The target is the transcriptional regulator MntR from Planctomycetota.

Target sequence: MSPTTDYNLTASLEDYLEAIFNISAKGSVARSKDIAQMLDVSPASVTGALRTLAEKELVNYKPYGLVTLTPEGENEARRIVHKHNIIKLFFVDILGIDHNTAQQAACEAEHSFGPKIINKLVSFVEFFSRQSSQGTDLVKQFREFCNANDVGETIKEASNG

Starting minibinder: SEEARRAREKYGLILFARYVEEIGAPTERDRYDLAGYHAHILPFLSEADRRRAERLYEEAMAQ

The two are predicted to dock like this:
Amino acid sequence: MSPTTDYNLTASLEDYLEAIFNISAKGSVARSKDIAQMLDVSPASVTGALRTLAEKELVNYKPYGLVTLTPEGENEARRIVHKHNIIKLFFVDILGIDHNTAQQAACEAEHSFGPKIINKLVSFVEFFSRQSSQGTDLVKQFREFCNANDVGETIKEASNG
Amino acid sequence: SEEARRAREKYGLILFARYVEEIGAPTERDRYDLAGYHAHILPFLSEADRRRAERLYEEAMAQ
């Protein structure tokens, strides 16, 4: 990994790169209006962010609100997409967290997790996935362990009686 | 290291398959995440694994 590719991007700018990559990957042309809707931000915020990303040579901001990634922009977007999806997979697959909670947590955590942590998360999920295909379902056992330890919620309900 | 990172990316089909399985019926946001994840891993997959990833992706998106 080149140290010159470790951009000092804000979490907000990283969200824009991720959004552009995912919209394009889904087969849509990335437009500023689609980015605004996905990120729940104003059109003015999108325009400002795209201008900043264009100045950093990470996006091409074209007529009619069209947005494409430069090669460097794509590399940065892929780094963020990778982190987002691994964190989300860990929460959903390993921890059994519901999709919406996992999605929100991944969006927040992806900006703080460095490559050392992400690499270990990848290894952890891969290790447990391989164990499951070998007839040992440690994920299921872990989830059953967690369900058995939800006594606090049961006690709360009983105390209302 | 770079070699360790590339090796993990090379095994991306297993994790992608788990991701698709655990997500189940995708929300609209899941559809964008799936598209990005699929596109991200394709360059690191063999031709056979690429075809398998495509089938998983299409089945997930059709739900």

All structures and binding outcomes described here are computed predictions, not measurements.

What happens when the binder's second helix takes p.Asp33Tyr/p.Tyr37Phe? The variant ranks worse than the starting design, which remains the parent, the design on which new mutations are made. Binder Asp33 forms a salt bridge with target Lys88 and a hydrogen bond to target His84. Tyrosine lies against the target's His84 and Gln103 and hydrogen-bonds to the latter, but cannot replace the charge pair. Binder Phe37 still touches target Asn85. The lost salt bridge is a plausible cost, though this trial cannot separate the two mutations.

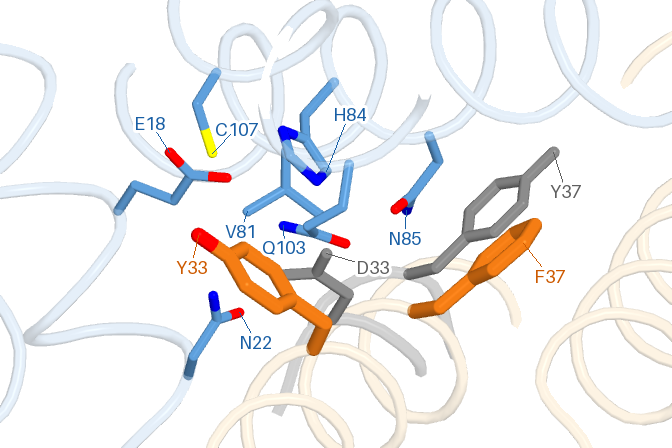
The p.Asp33Tyr/p.Tyr37Phe sites near target His84, Asn85 and Gln103, with old side chains in gray, new ones in orange and target residues in blue. These views use one predicted model apiece and draw its polar contacts as dashes; a bond that most other predictions lack is treated as absent in the text.

How does p.Arg29Thr/p.Asp30Asn fare, earlier in the same helix? It ranks far worse. In the parent, binder Arg29 rests against target Gln103, and binder Asp30 makes another salt bridge to target Lys88. The mutations remove both charges and shorten the side chain at position 29. The variant cannot be placed reliably on the target, so its own contacts are unknown.

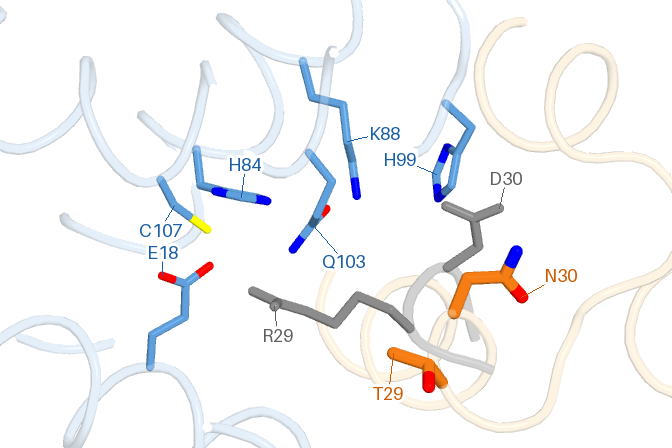
The p.Arg29Thr/p.Asp30Asn sites with target Lys88, His99 and Gln103.

What about p.Tyr37His/p.Ala39Leu, further along helix 2? The modelled interaction gets much weaker, and no dependable binding arrangement emerges. The parent sets Tyr37 against target Asn85 and Ala39 against target Phe21. Histidine offers a smaller, more polar ring, while leucine may need more room than the alanine site allows. Either could be responsible.

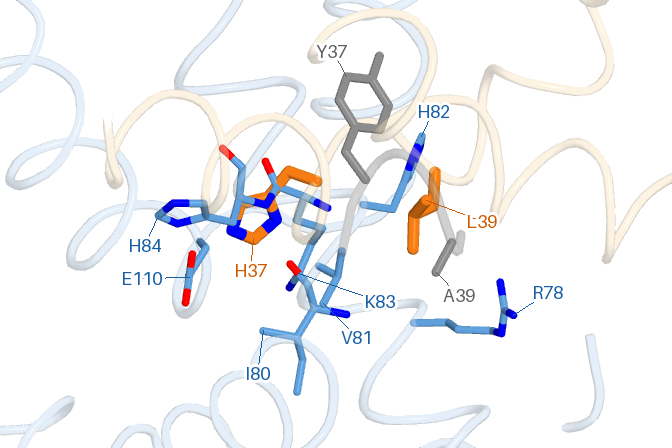
The p.Tyr37His/p.Ala39Leu variant laid onto the parent's pose, near target Arg78, Val81 and His82.

Does swapping an acid for its amide, p.Asp33Asn, make a difference? It is expected to hurt badly. Asparagine keeps roughly the shape of binder Asp33 and would relieve its repulsion from nearby target Glu18, but it cannot form a salt bridge with target Lys88. The variant has no convincing placement, which suggests that the negative charge is worth more than the repulsion costs.

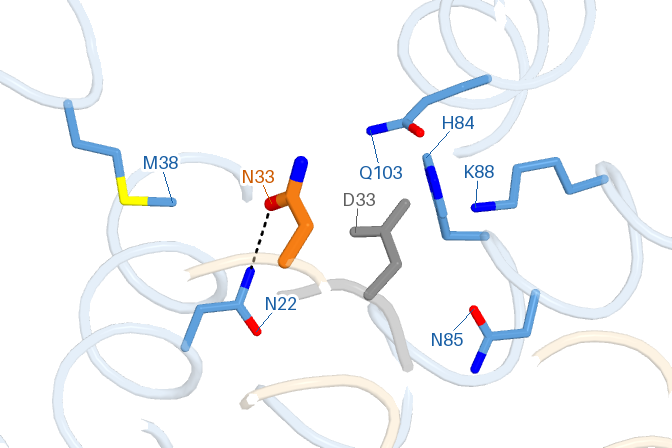
The p.Asp33Asn site with target His84, Lys88 and Gln103.

What comes of p.Gly36Trp/p.Tyr37Val? This pair ranks far below the parent, with no trustworthy model of the complex. Binder Gly36, in helix 2, only grazes the target's Phe21, Asn22, Ala25 and Val81. A glycine with so many neighbours may mark a close approach that leaves no space for tryptophan. Valine also removes the ring that meets target Asn85, so crowding is only one possible cause.

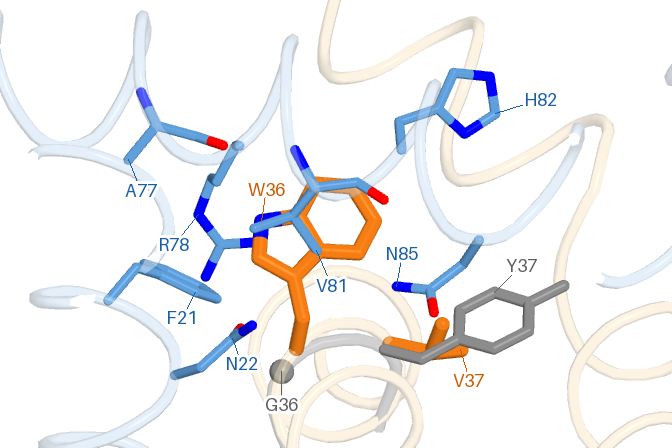
The p.Gly36Trp/p.Tyr37Val variant overlaid on the parent's pose, beside target Phe21, Asn22, Val81 and Asn85.

How does the design respond to p.Arg18Asp/p.Glu22Asp in helix 1? The predicted interaction weakens sharply, and the binder's position becomes uncertain. In the parent, Arg18 makes a salt bridge with target Asp93 and a hydrogen bond to target Ser129, while binder Glu22 already sits close to that same acid. The variant trades the attraction for another negative charge, so repulsion is a reasonable explanation.

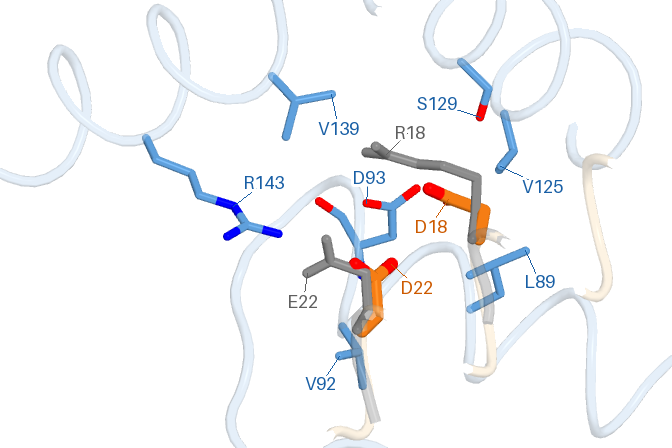
The p.Arg18Asp/p.Glu22Asp variant laid onto the parent's pose, with target Asp93, Ser129 and Arg143.

What does p.Asp33Tyr do by itself? It ranks far worse than the parent. The binder shifts on the target, and its new tyrosine lies against target Met38 and Gln103, without the aspartate's bonds to target His84 and Lys88. Some contacts appear elsewhere, but binder Leu15 leaves target Val125 and Glu126, and binder Arg18 loses its hydrogen bond to target Ser129. The aspartate appears to help hold both helices in register.

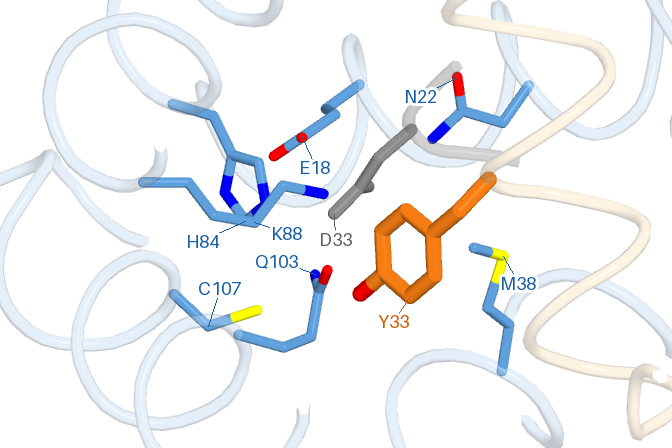
The p.Asp33Tyr site among target Met38, His84, Lys88 and Gln103.

And p.Tyr37Phe by itself? The modelled interaction gets weaker. The ring still meets target Asn85, but binder Tyr19 loses its hydrogen bond to that residue, and helix 1 gives up some packing against target Glu126 and Ser129. The hydroxyl may therefore support the interface indirectly. The contacts do not clearly explain why combining this mutation with p.Asp33Tyr does less harm than p.Asp33Tyr alone.

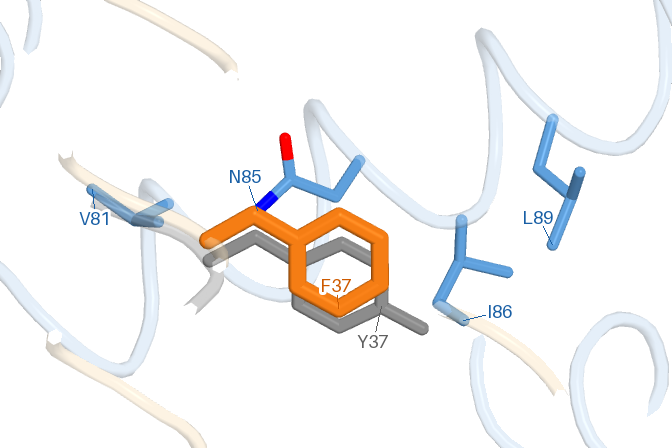
The p.Tyr37Phe site with target Val81, Asn85 and Leu89.

What is the effect of p.His40Ser in helix 2? The ranking is about the same, and the mutation is not kept. Binder His40 hydrogen-bonds to target Arg78 and lies against both it and target His82. Serine instead touches target Phe21 and Val81, while binder Pro43 comes into contact with target Arg78. One set of contacts seems to compensate for the other.

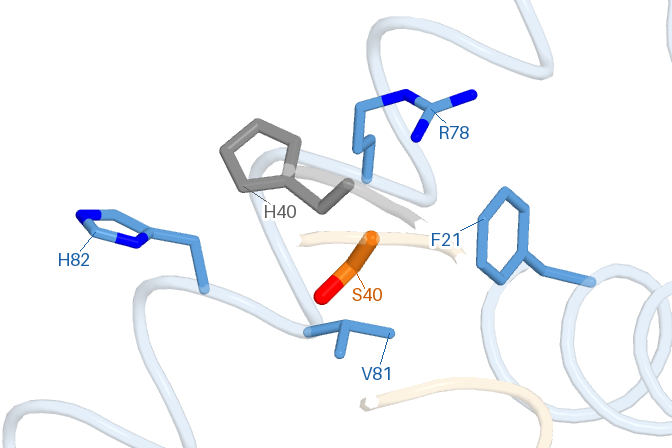
The p.His40Ser site with target Phe21, Arg78, Val81 and His82.

Where does p.Tyr11Arg/p.Met61Phe land? It comes out far worse, without a reliable bound structure. In the parent, Tyr11 of helix 1 leans on target Glu126, and Met61 of helix 3 on target Lys26. Arginine beside a glutamate looks attractive on paper, but it sacrifices an aromatic surface, while phenylalanine replaces a flexible chain with a rigid ring. The loss cannot be assigned to either one.

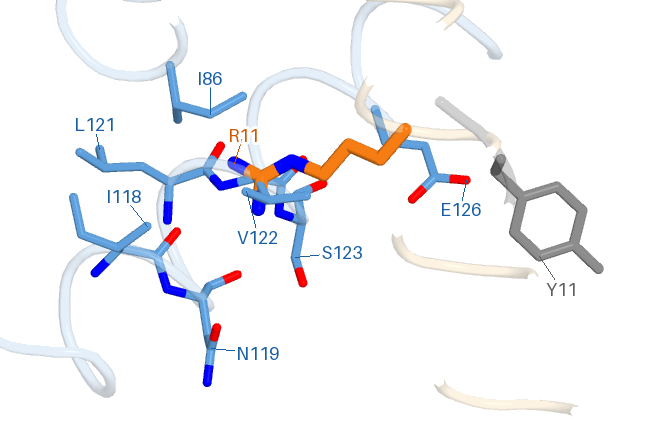
The p.Tyr11Arg site, with the variant laid onto the parent's pose, near target Asn119, Val122 and Glu126.

How much does p.Arg29Asn change things? It is expected to hurt a great deal. Binder Arg29 reaches target Gln103, whereas the shorter asparagine only brushes target Met38. Further along the helix, binder His40 also loses a hydrogen bond to target Arg78. Arginine's length, its charge or both seem to matter, which would also fit the earlier trial with threonine here.

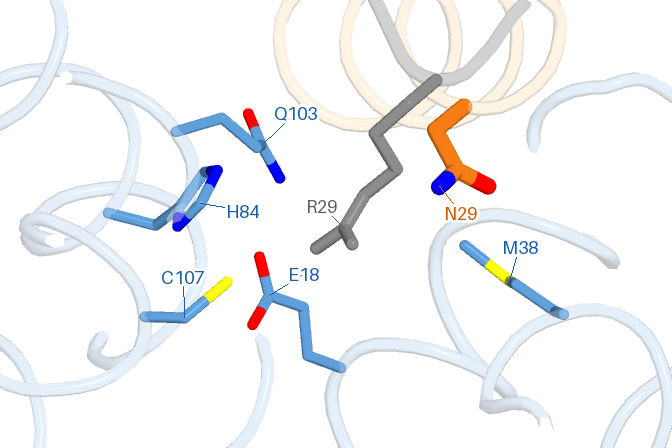
The p.Arg29Asn site with target Glu18, Met38 and Gln103.

What if its neighbour changes instead, as p.Asp30Tyr? The design ranks much worse and finds no well-defined position on the target. Tyrosine removes the salt bridge from binder Asp30 to target Lys88 and adds considerable bulk. The missing charge, shared with the earlier asparagine variant at this position, is a likely contributor.

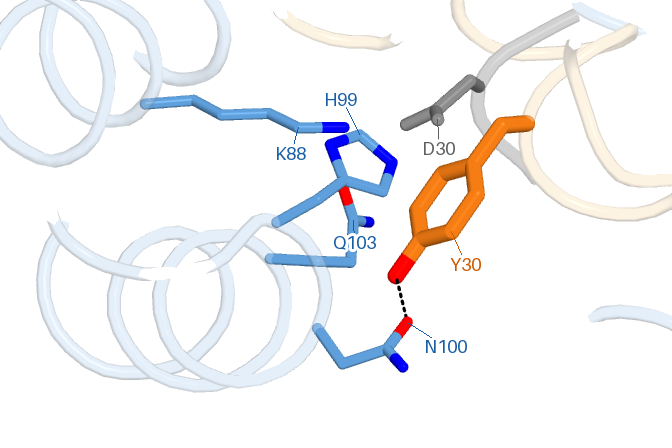
The p.Asp30Tyr site near target Lys88, His99 and Gln103.

How does p.Asp33Phe compare with the parent? The modelled interaction is far weaker, and the complex is too uncertain to read contacts from. Phenylalanine can supply neither the aspartate's salt bridge to target Lys88 nor its hydrogen bond to target His84. As with asparagine and tyrosine, a neutral side chain seems poorly suited to this polar site.

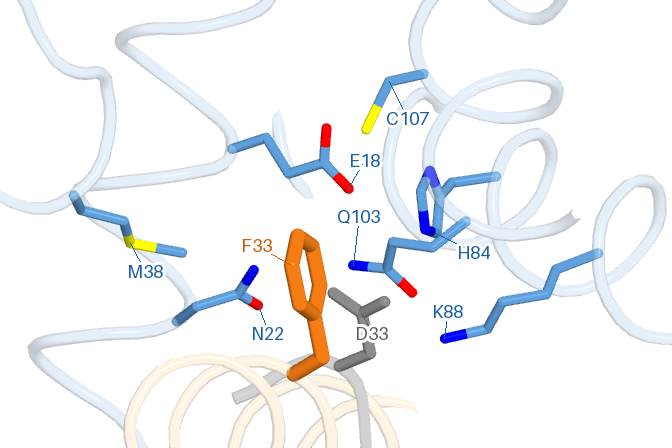
The p.Asp33Phe site with target Glu18, His84 and Lys88.

What does the combination p.Asp33Glu/p.Ala39Leu bring? It brings a large drop in the ranking, again with no credible placement. Glutamate keeps the negative charge, but its extra length may spoil the fit to target His84 and Lys88. However, leucine at binder position 39, next to target Phe21, also appears in an earlier poorly ranked pair, so whether glutamate alone would be tolerated stays open.

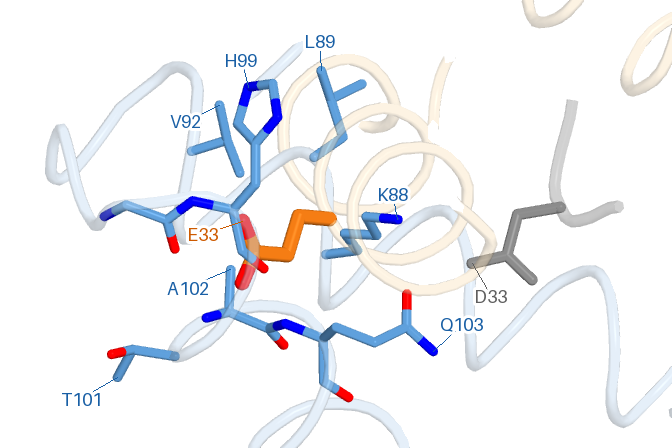
The p.Asp33Glu site, with the variant overlaid on the parent's pose, near target Lys88, His99 and Gln103.

What happens with p.Glu2Asp/p.His40Ser? It ranks better and becomes the new parent, carrying both mutations forward. Binder position 2, at the start of helix 1, has no lasting contact with the target as either acid. Binder Ser40 gives up the histidine's bonds to target Arg78 and touches target Phe21. Meanwhile, binder Pro43 settles against target Arg78, and binder Arg8 against target His82. Because serine alone makes little difference, the gain may depend on position 2 or on the combination, but the contacts do not show how.

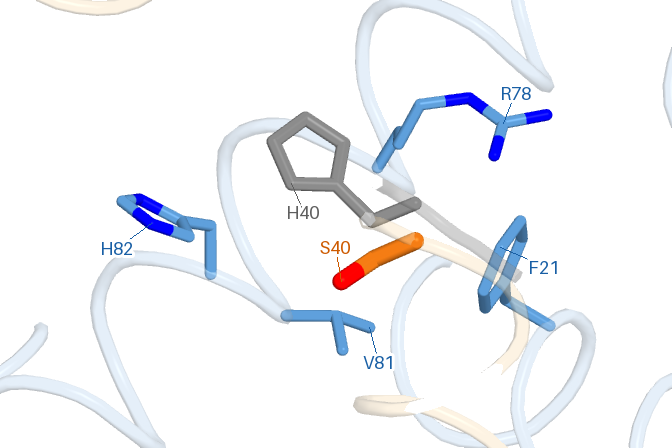
The p.His40Ser site in the double mutant, with target Phe21, Arg78 and His82.

Does p.Phe44Leu, late in helix 2, alter the picture? The ranking is essentially unchanged, so the parent keeps its phenylalanine. That ring lies against target Arg78, while leucine makes no consistent contact with the target. This bit of packing apparently contributes little.

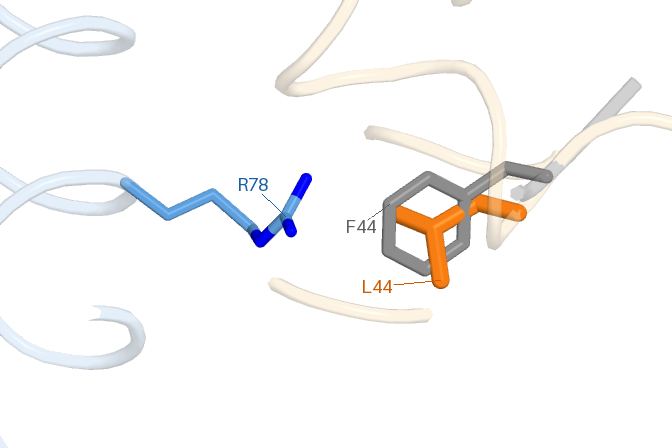
The p.Phe44Leu site beside target Arg78.

What follows from reversing a charge in helix 1 with p.Glu22Arg? The modelled interaction gets stronger, and the mutation is kept. In the parent, Glu22 forms a salt bridge with target Arg143 but also presses against the like-charged target Asp93. Arginine gives up that bridge and forms one with Asp93 instead, alongside binder Arg18. Turning a repulsion into an attraction probably outweighs the loss, in keeping with the poor result for aspartates at binder positions 18 and 22.

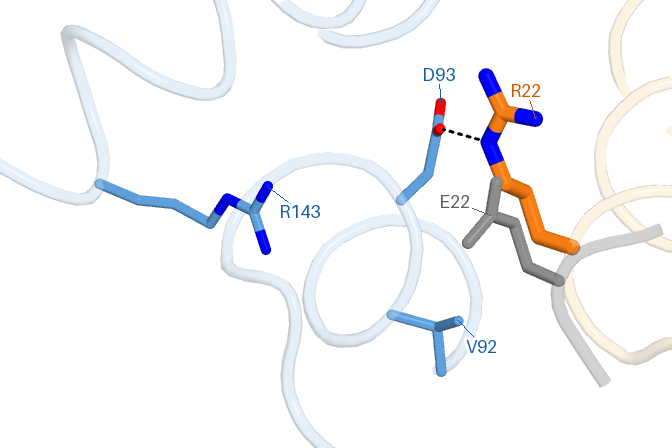
The p.Glu22Arg site with target Val92, Asp93 and Arg143.

The best design overall carries p.Glu2Asp/p.Glu22Arg/p.His40Ser. It ranks far better than the starting design, and its interface is predicted with confidence.

Final sequence: SDEARRAREKYGLILFARYVERIGAPTERDRYDLAGYHASILPFLSEADRRRAERLYEEAMAQ

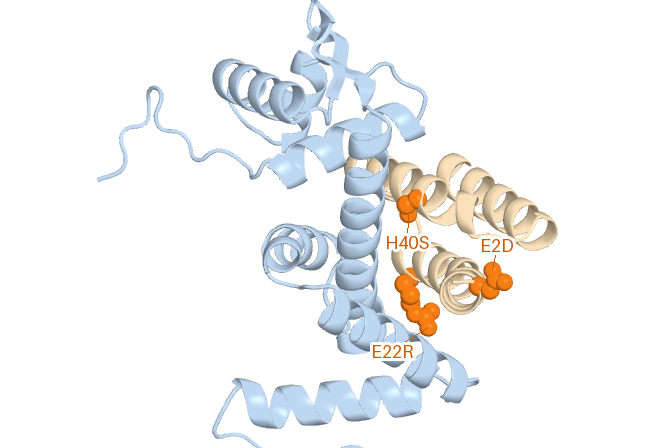
The whole final complex, with the target in pale blue, the binder in pale orange and the side chains that differ from the start as orange spheres.

Above all, the predictions favor a binder that matches this target's charges. Target Lys88 is best met by aspartates at binder positions 30 and 33, the latter also hydrogen-bonding to target His84. Target Asp93 is best met by arginines at binder positions 18 and 22, although only position 22 is tested alone. Binder position 29 favors a long arginine reaching target Gln103, and position 37 favors tyrosine over phenylalanine beside target Asn85.

Around these, the best model retains the binder's Tyr11, Leu15 and Tyr19 along the target surface formed by Asn85, Leu89, Val122, Val125 and Glu126, and binder Tyr32 against target Ile23 and Met38, though no trial isolates their contributions. Small residues look safest at binder positions 36 and 39, near target Phe21, on the evidence of paired mutations. Binder positions 40 and 44 are more forgiving, tolerating serine and leucine respectively. The changes the predictions argue against are neutralizing either aspartate that faces target Lys88, shortening binder Arg29, removing the hydroxyl of binder Tyr37, and placing acids beside target Asp93.